# Minibinder edits against a Bacteroidota response regulator

The target is a response regulator transcription factor from Bacteroidota, possibly a single domain of it.

Target sequence: MKKSICIVEDDAGIRDIIGYILEDDSYNVQLCSSAKEFNAIISVSVPDVVVFDIMLPDGNGIELCKEMKDRGNTSSVPVLLMSAHSRPDEAMESGCADAFISKPFDIDYFKDKVTSYLAG

Starting binder: PSRERAEEFVAIMYNYFSKQYPNLNEEDFMEIMEKLVDRGASATQLYKGLQLLVEYVEAGKKKLSEEEIDEIVRRA

In silico complex, binder last:
Amino acid sequence: MKKSICIVEDDAGIRDIIGYILEDDSYNVQLCSSAKEFNAIISVSVPDVVVFDIMLPDGNGIELCKEMKDRGNTSSVPVLLMSAHSRPDEAMESGCADAFISKPFDIDYFKDKVTSYLAG
Amino acid sequence: PSRERAEEFVAIMYNYFSKQYPNLNEEDFMEIMEKLVDRGASATQLYKGLQLLVEYVEAGKKKLSEEEIDEIVRRA
């Protein structure tokens, strides 16, 4: 498996939709339901791109993004933030995320945006 | 995509979006999805059909006419 996408989203419906949209043999998709689950995965592998829902049951996607950017082995990993209640000025002022996606999202935009980070 | 997999995706979409949009009319949703599935629609086309329906719901529509349903099916 050459490239990987990690998605952290607590809503099972949204996770299922994203898994269906991103289904492709050319990359792997890891779907996480919580900050705890993400932290377990990141401890053993570094994804090529990460998407965090801002609101997680056991954490905050902005804080996870900051933690990744503070670590040398993950600081260059592109991060996208998702939210049902768009607060892009707070995410952008943090200087953390590379892109912001509002829910519900445009399928074509979501897939194109996320996979664009795999080229690099 | 098999018809079974498309119908599974339709169920997933309804379960999520009916919670997000309480005024989402189930009969309208199912009619749109059935027409799209019958034509072999891809996941992208099924989701686009849902997005177009949601636009009507956000505009205050509680039930669509057959013309509106047919328009969504054409645009998806």

All structures and binding effects here are computational predictions, with no experimental measurement behind them.

## The binder's first and third helices

The first mutant changes Phe17 to Leu in helix 1, and computed binding goes down. Neither it nor the starting design settles into a reliable position on the target, so contacts cannot explain the drop. The start remains the incumbent, the best design so far.

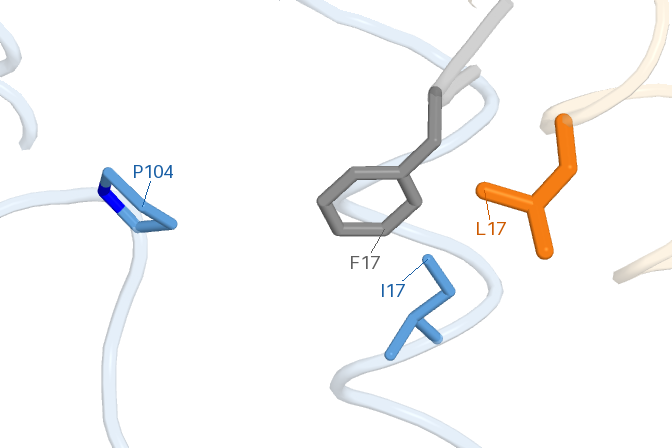
Phe17 to Leu, with the old side chain in gray, the new one in orange and target Ile17 and Pro104 in blue. The close-ups each come from a single predicted structure, whose polar contacts are dashed; only those that persist from model to model count as bonds in the text.

Arg5 to Lys and Phe9 to Tyr in helix 1, together with Tyr21 to Phe in a loop, underperform in silico. The placement is still uncertain, and no single edit can be blamed.

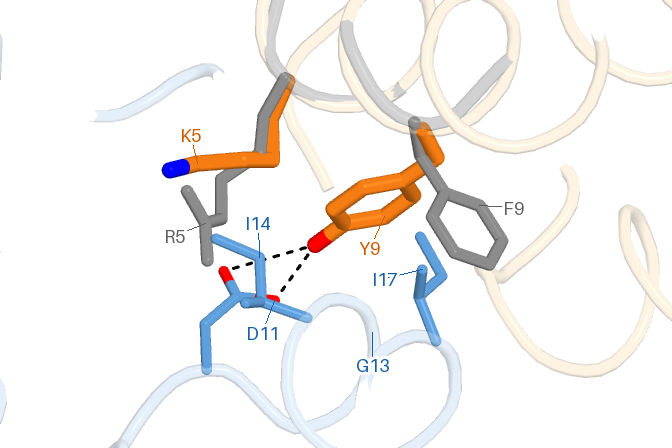
Phe9 to Tyr and Arg5 to Lys, with the old binder laid onto the new pose and target Asp11, Gly13, Ile14 and Ile17 drawn.

Tyr47 to His, in helix 3, leaves computed binding about level. With either ring the binder has no dependable pose, so this says little about the position. The incumbent stays.

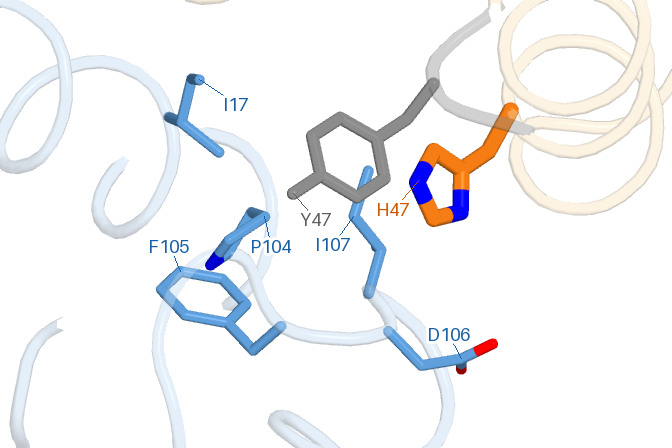
Tyr47 to His, with target Ile17 and Pro104 through Ile107.

With Arg5 to Asn, computed binding goes up sharply. The binder now docks in a defined way, although Asn5 only grazes target Tyr20. So faint a contact does not explain the gain, which may instead reflect the whole binder finding its place. This mutant becomes the incumbent.

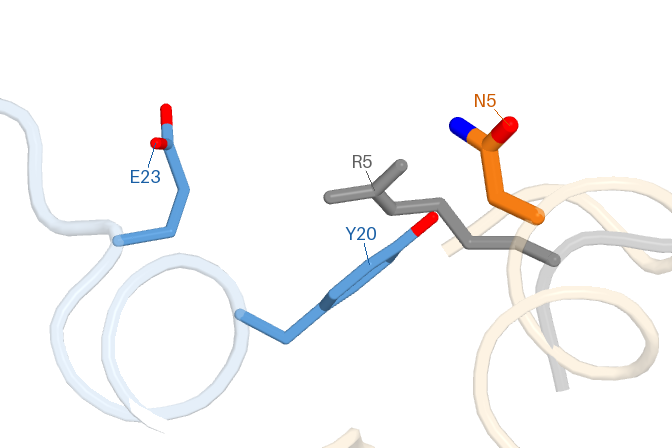
Arg5 to Asn, with target Tyr20 and Glu23.

## Aromatic and polar positions on the binding face

Changing binder Tyr16 to Ala sends computed binding far down. In the incumbent, this helix 1 ring rests against target Asp11, Ile14 and Ile17. A methyl group probably cannot cover that surface, and the mutant loses its defined pose.

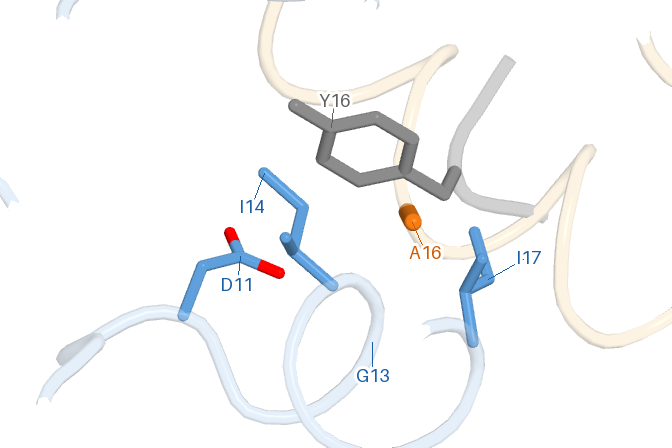
Tyr16 to Ala, with target Asp11, Gly13, Ile14 and Ile17.

A mutant combining Glu8 to Phe in helix 1 with Thr44 to Asp and Gln51 to Trp in helix 3 underperforms heavily in silico. All three original residues make hydrogen bonds to the target: Glu8 to Tyr20, Thr44 to Lys111, and Gln51 to Asp106 and the backbone of Ile107. Disturbing these bonds plausibly explains why the docking becomes unreliable, but the edits cannot be separated.

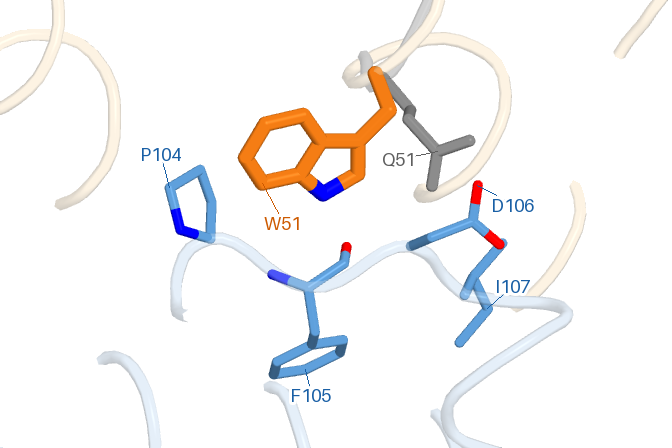
Gln51 to Trp, with the mutant laid onto the earlier pose and target Pro104 through Ile107 drawn.

Phe9 to Val brings a large fall in computed binding. From helix 1, the phenyl ring lies against target Ile17 and Tyr20, whereas the mutant has no settled position. Valine is also hydrophobic, but is probably too short to reach both and is less favorable in a helix.

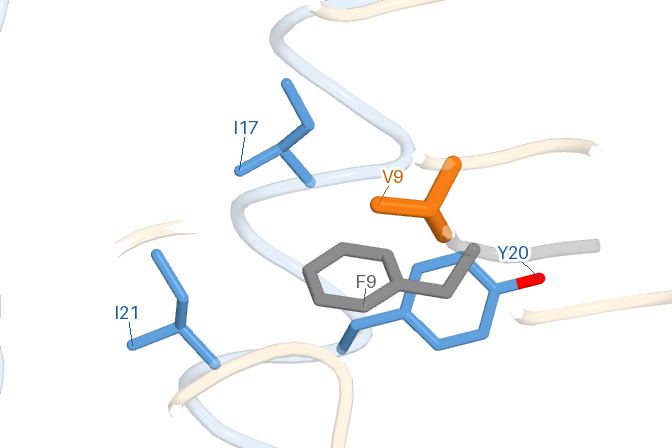
Phe9 to Val, with target Ile17, Tyr20 and Ile21.

For Ile12 to Met, computed binding goes down steeply. Ile12, one turn further along helix 1, sits against target Asp16 and Tyr20. The pose becomes uncertain with methionine, suggesting that a flexible nonpolar chain cannot stand in for isoleucine's compact shape.

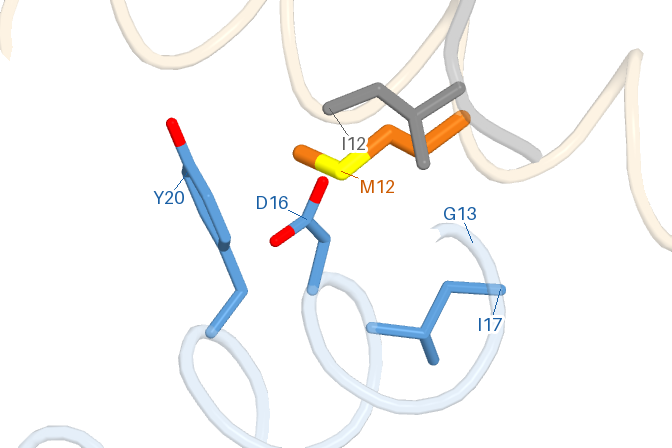
Ile12 to Met, with target Gly13, Asp16, Ile17 and Tyr20.

Together, Tyr16 to Phe, Tyr47 to Ile and Lys48 to Arg underperform by a wide margin in silico. In the incumbent, Tyr47 nestles among target Ile17, Ile21, Phe105 and Ile107 and hydrogen-bonds to the Phe105 backbone. Its neighbor Lys48 leans on target Ile107 and forms a salt bridge with Asp108. The mutant, which no longer docks reliably, lacks the Tyr47 ring and both tyrosine hydroxyls, though any of the edits could be responsible.

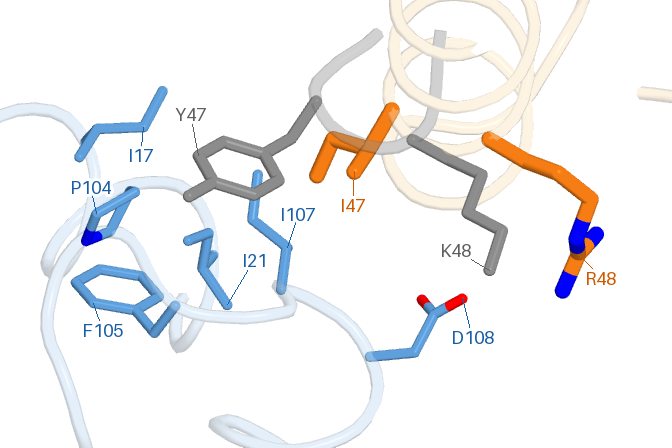
Tyr47 to Ile and Lys48 to Arg, with target Ile17, Ile21, Pro104, Phe105, Ile107 and Asp108.

On its own, Tyr47 to Trp lowers computed binding greatly. The defined pose disappears even though the position stays aromatic. The larger indole may fit the hydrophobic patch poorly, and it has no hydroxyl to offer the backbone of target Phe105.

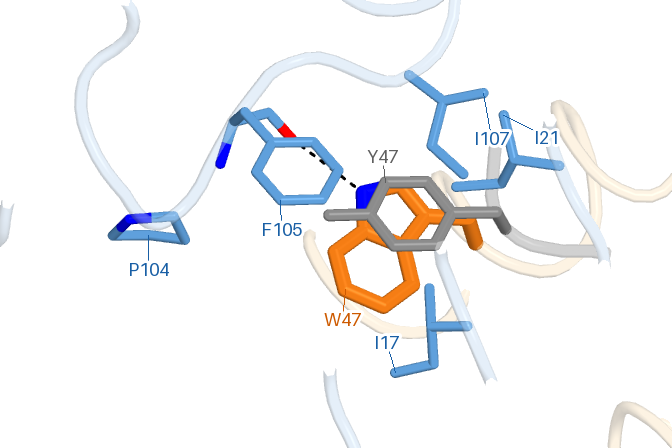
Tyr47 to Trp, with target Ile17, Ile21, Pro104, Phe105 and Ile107.

## A binder loop and the helical face

The Lys63 to Arg mutant outperforms the incumbent in silico. This loop position keeps its positive charge and makes no lasting contact with the target in either form, so the interface does not explain the gain. Arg63 is carried forward alongside Asn5.

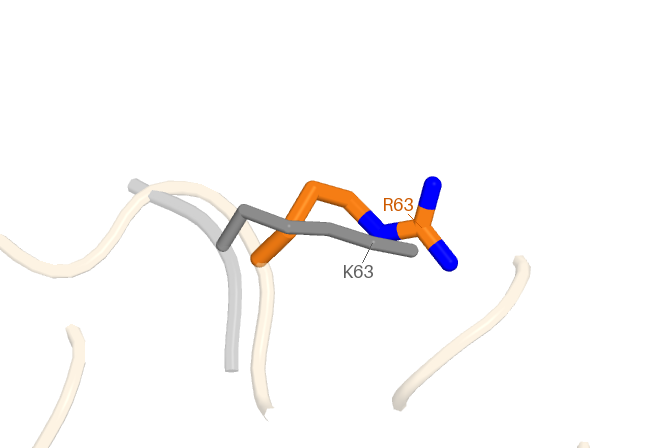
Lys63 to Arg, with no target residue close enough to be drawn.

Computed binding drops a long way with Glu8 to Gln, Tyr47 to Asp and Lys48 to Arg. The original residues supply a hydrogen bond to target Tyr20, the ring in the hydrophobic patch and the salt bridge to target Asp108, and the mutant has no trustworthy pose. Burying aspartate among nonpolar side chains is a likely cost, but this combination does not isolate it.

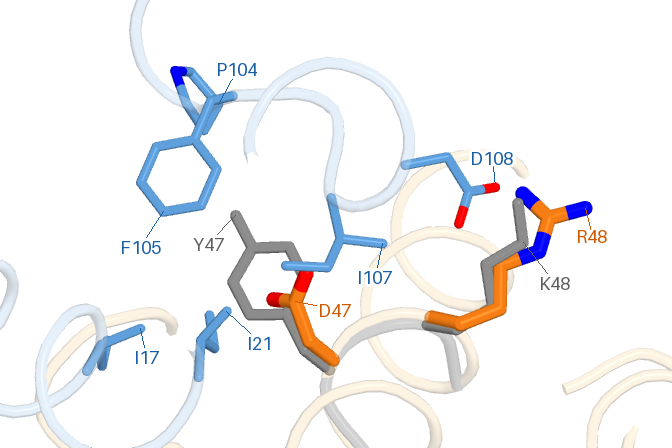
Tyr47 to Asp and Lys48 to Arg, with the mutant laid onto the earlier pose and target Ile17, Ile21, Phe105, Ile107 and Asp108 drawn.

Ile12 to Leu strongly underperforms in silico. Leucine has the same size as isoleucine but branches one carbon further out, and the fit against target Asp16 and Tyr20 gives way to uncertain docking. Taken with methionine, this suggests that branching near the backbone matters here.

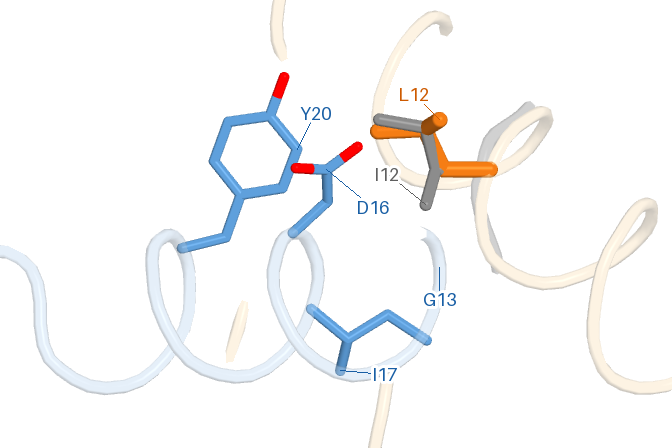
Ile12 to Leu, with target Gly13, Asp16, Ile17 and Tyr20.

When Glu8 goes to Ile, computed binding falls far below the incumbent's. Isoleucine cannot accept the hydrogen bond from target Tyr20, and the pose is no longer secure. That polar link may help position helix 1.

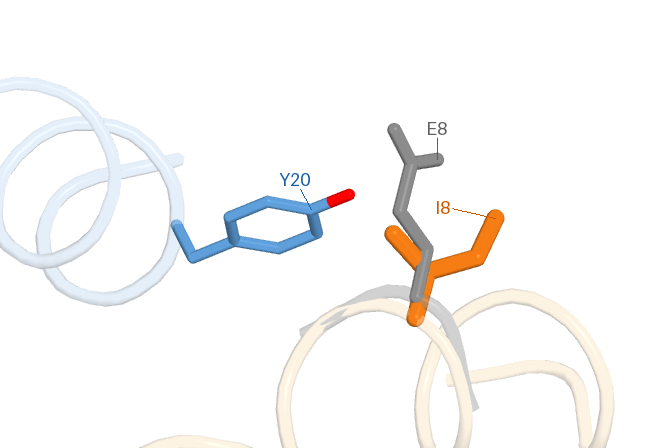
Glu8 to Ile, with target Tyr20.

Tyr16 to Leu, Phe17 to Tyr and Thr44 to Asn together push computed binding down hard. The edits remove the ring beside target Ile14, add a hydroxyl where binder Phe17 meets target Ile17 and Pro104, and reshape the hydrogen-bond partner of target Lys111. Any of these could account for the loss of a defined pose.

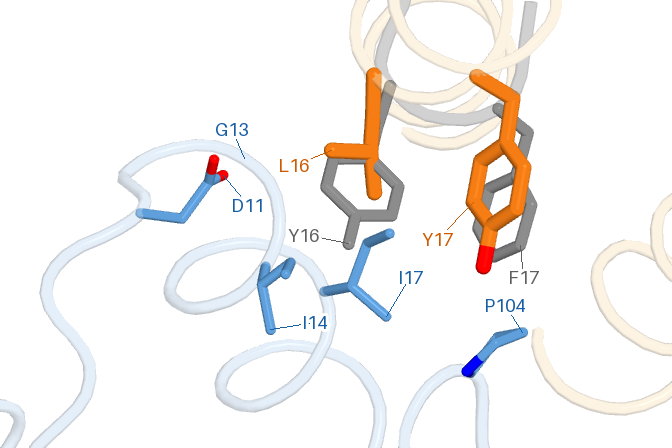
Tyr16 to Leu and Phe17 to Tyr, with target Asp11, Gly13, Ile14, Ile17 and Pro104.

## The binder's N-terminal end and polar side chains

A mutant with Pro1 to Met, Glu7 to Arg and Glu27 to Arg outperforms the incumbent by a large margin in silico. Pro1 has no persistent target contact, while Met1 reaches from the chain's tip to lie against target Tyr20. Positions 7 and 27, in helices 1 and 2, make no stable contact before or after. The new packing may help, as may the added positive charge near an acidic target, but neither is tested alone. All three edits enter the incumbent.

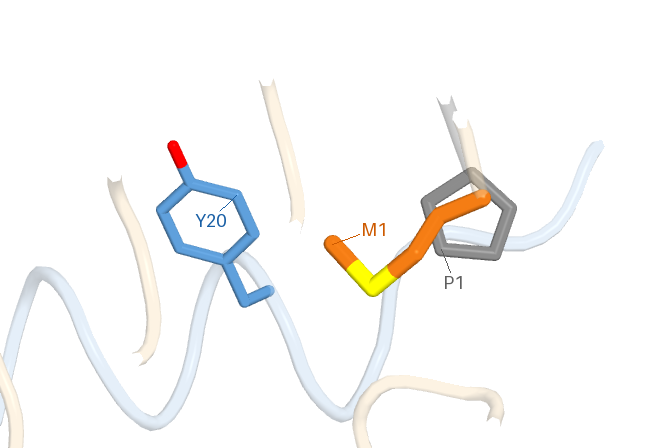
Pro1 to Met, with target Tyr20.

With Gln51 to Lys, computed binding goes down markedly. Gln51 rests on target Asp106 and hydrogen-bonds to it and to the Ile107 backbone, whereas Lys51 only lies against Pro104. Binder Tyr16 also loses touch with target Ile17, and binder Thr44 stops pressing against Lys111. An amide both donates and accepts hydrogen bonds, which lysine cannot do, and this may be what keeps the binder aligned.

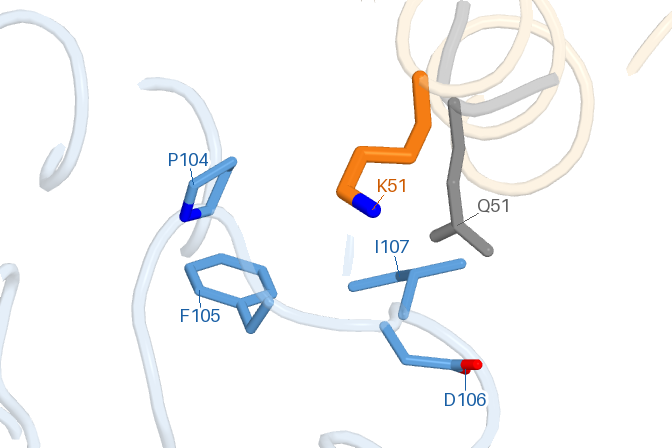
Gln51 to Lys, with target Pro104 through Ile107.

Changing Asn5 back to Arg leaves computed binding essentially unchanged. Asn5 only brushes target Tyr20, while Arg5 lies against it and forms a salt bridge with Glu23. The extra contacts bring no clear benefit, and the earlier advantage of asparagine appears to depend on the rest of the sequence. The incumbent keeps Asn5.

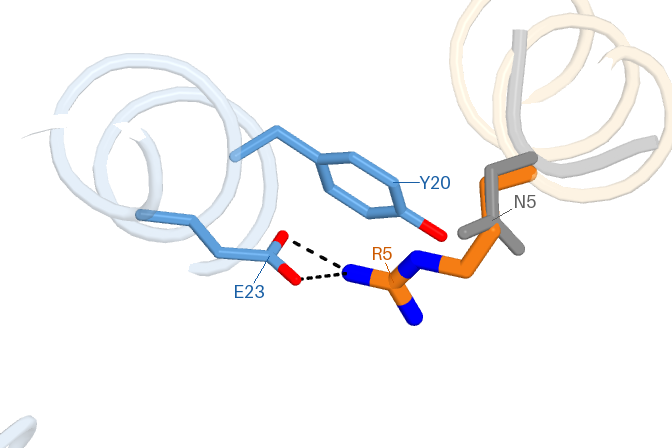
Asn5 to Arg, with target Tyr20 and Glu23.

## What the predictions favor at this interface

The best design overall carries Pro1 to Met, Arg5 to Asn, Glu7 to Arg, Glu27 to Arg and Lys63 to Arg. It far outperforms the start in silico and has a confidently predicted interface.

Final binder: MSRENAREFVAIMYNYFSKQYPNLNERDFMEIMEKLVDRGASATQLYKGLQLLVEYVEAGKKRLSEEEIDEIVRRA

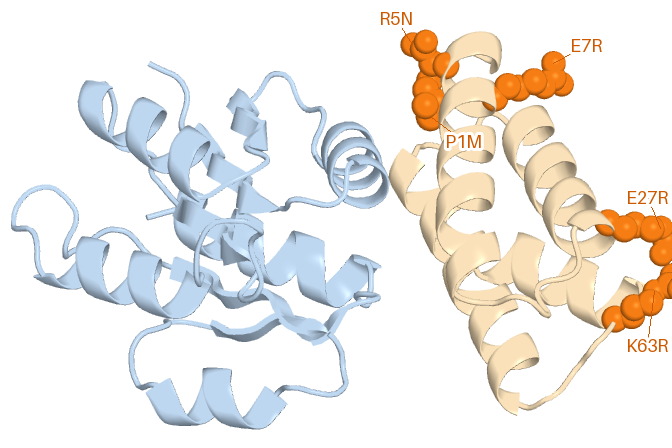
The final complex, with the target pale blue, the binder pale orange and side chains that differ from the start as orange spheres.

The predictions favor a close-fitting hydrophobic face around target Ile17 and Tyr20. Binder Phe9, Ile12, Met13, Tyr16 and Phe17 all meet Ile17, while Met1, Phe9 and Ala43 meet Tyr20. Large rings appear to suit positions 9 and 16, and isoleucine suits position 12. Position 47 favors tyrosine, whose ring fills the patch by target Ile21, Phe105 and Ile107 while its hydroxyl can bond to the backbone.

Around this core, the modelled interface pairs binder Glu8 with target Tyr20, Thr44 with Lys111, Lys48 with Asp108, and Gln51 with Asp106 and the Ile107 backbone. Single edits support an acceptor at position 8 and an amide at 51, while positions 44 and 48 change only in combinations.

The predictions argue against shrinking the helix 1 rings, enlarging Tyr47, replacing Ile12 with similar nonpolar residues, or giving up the hydrogen bonds of Glu8 and Gln51. The computed gains all come from edits at the rim or away from the interface, with the central side chains left intact.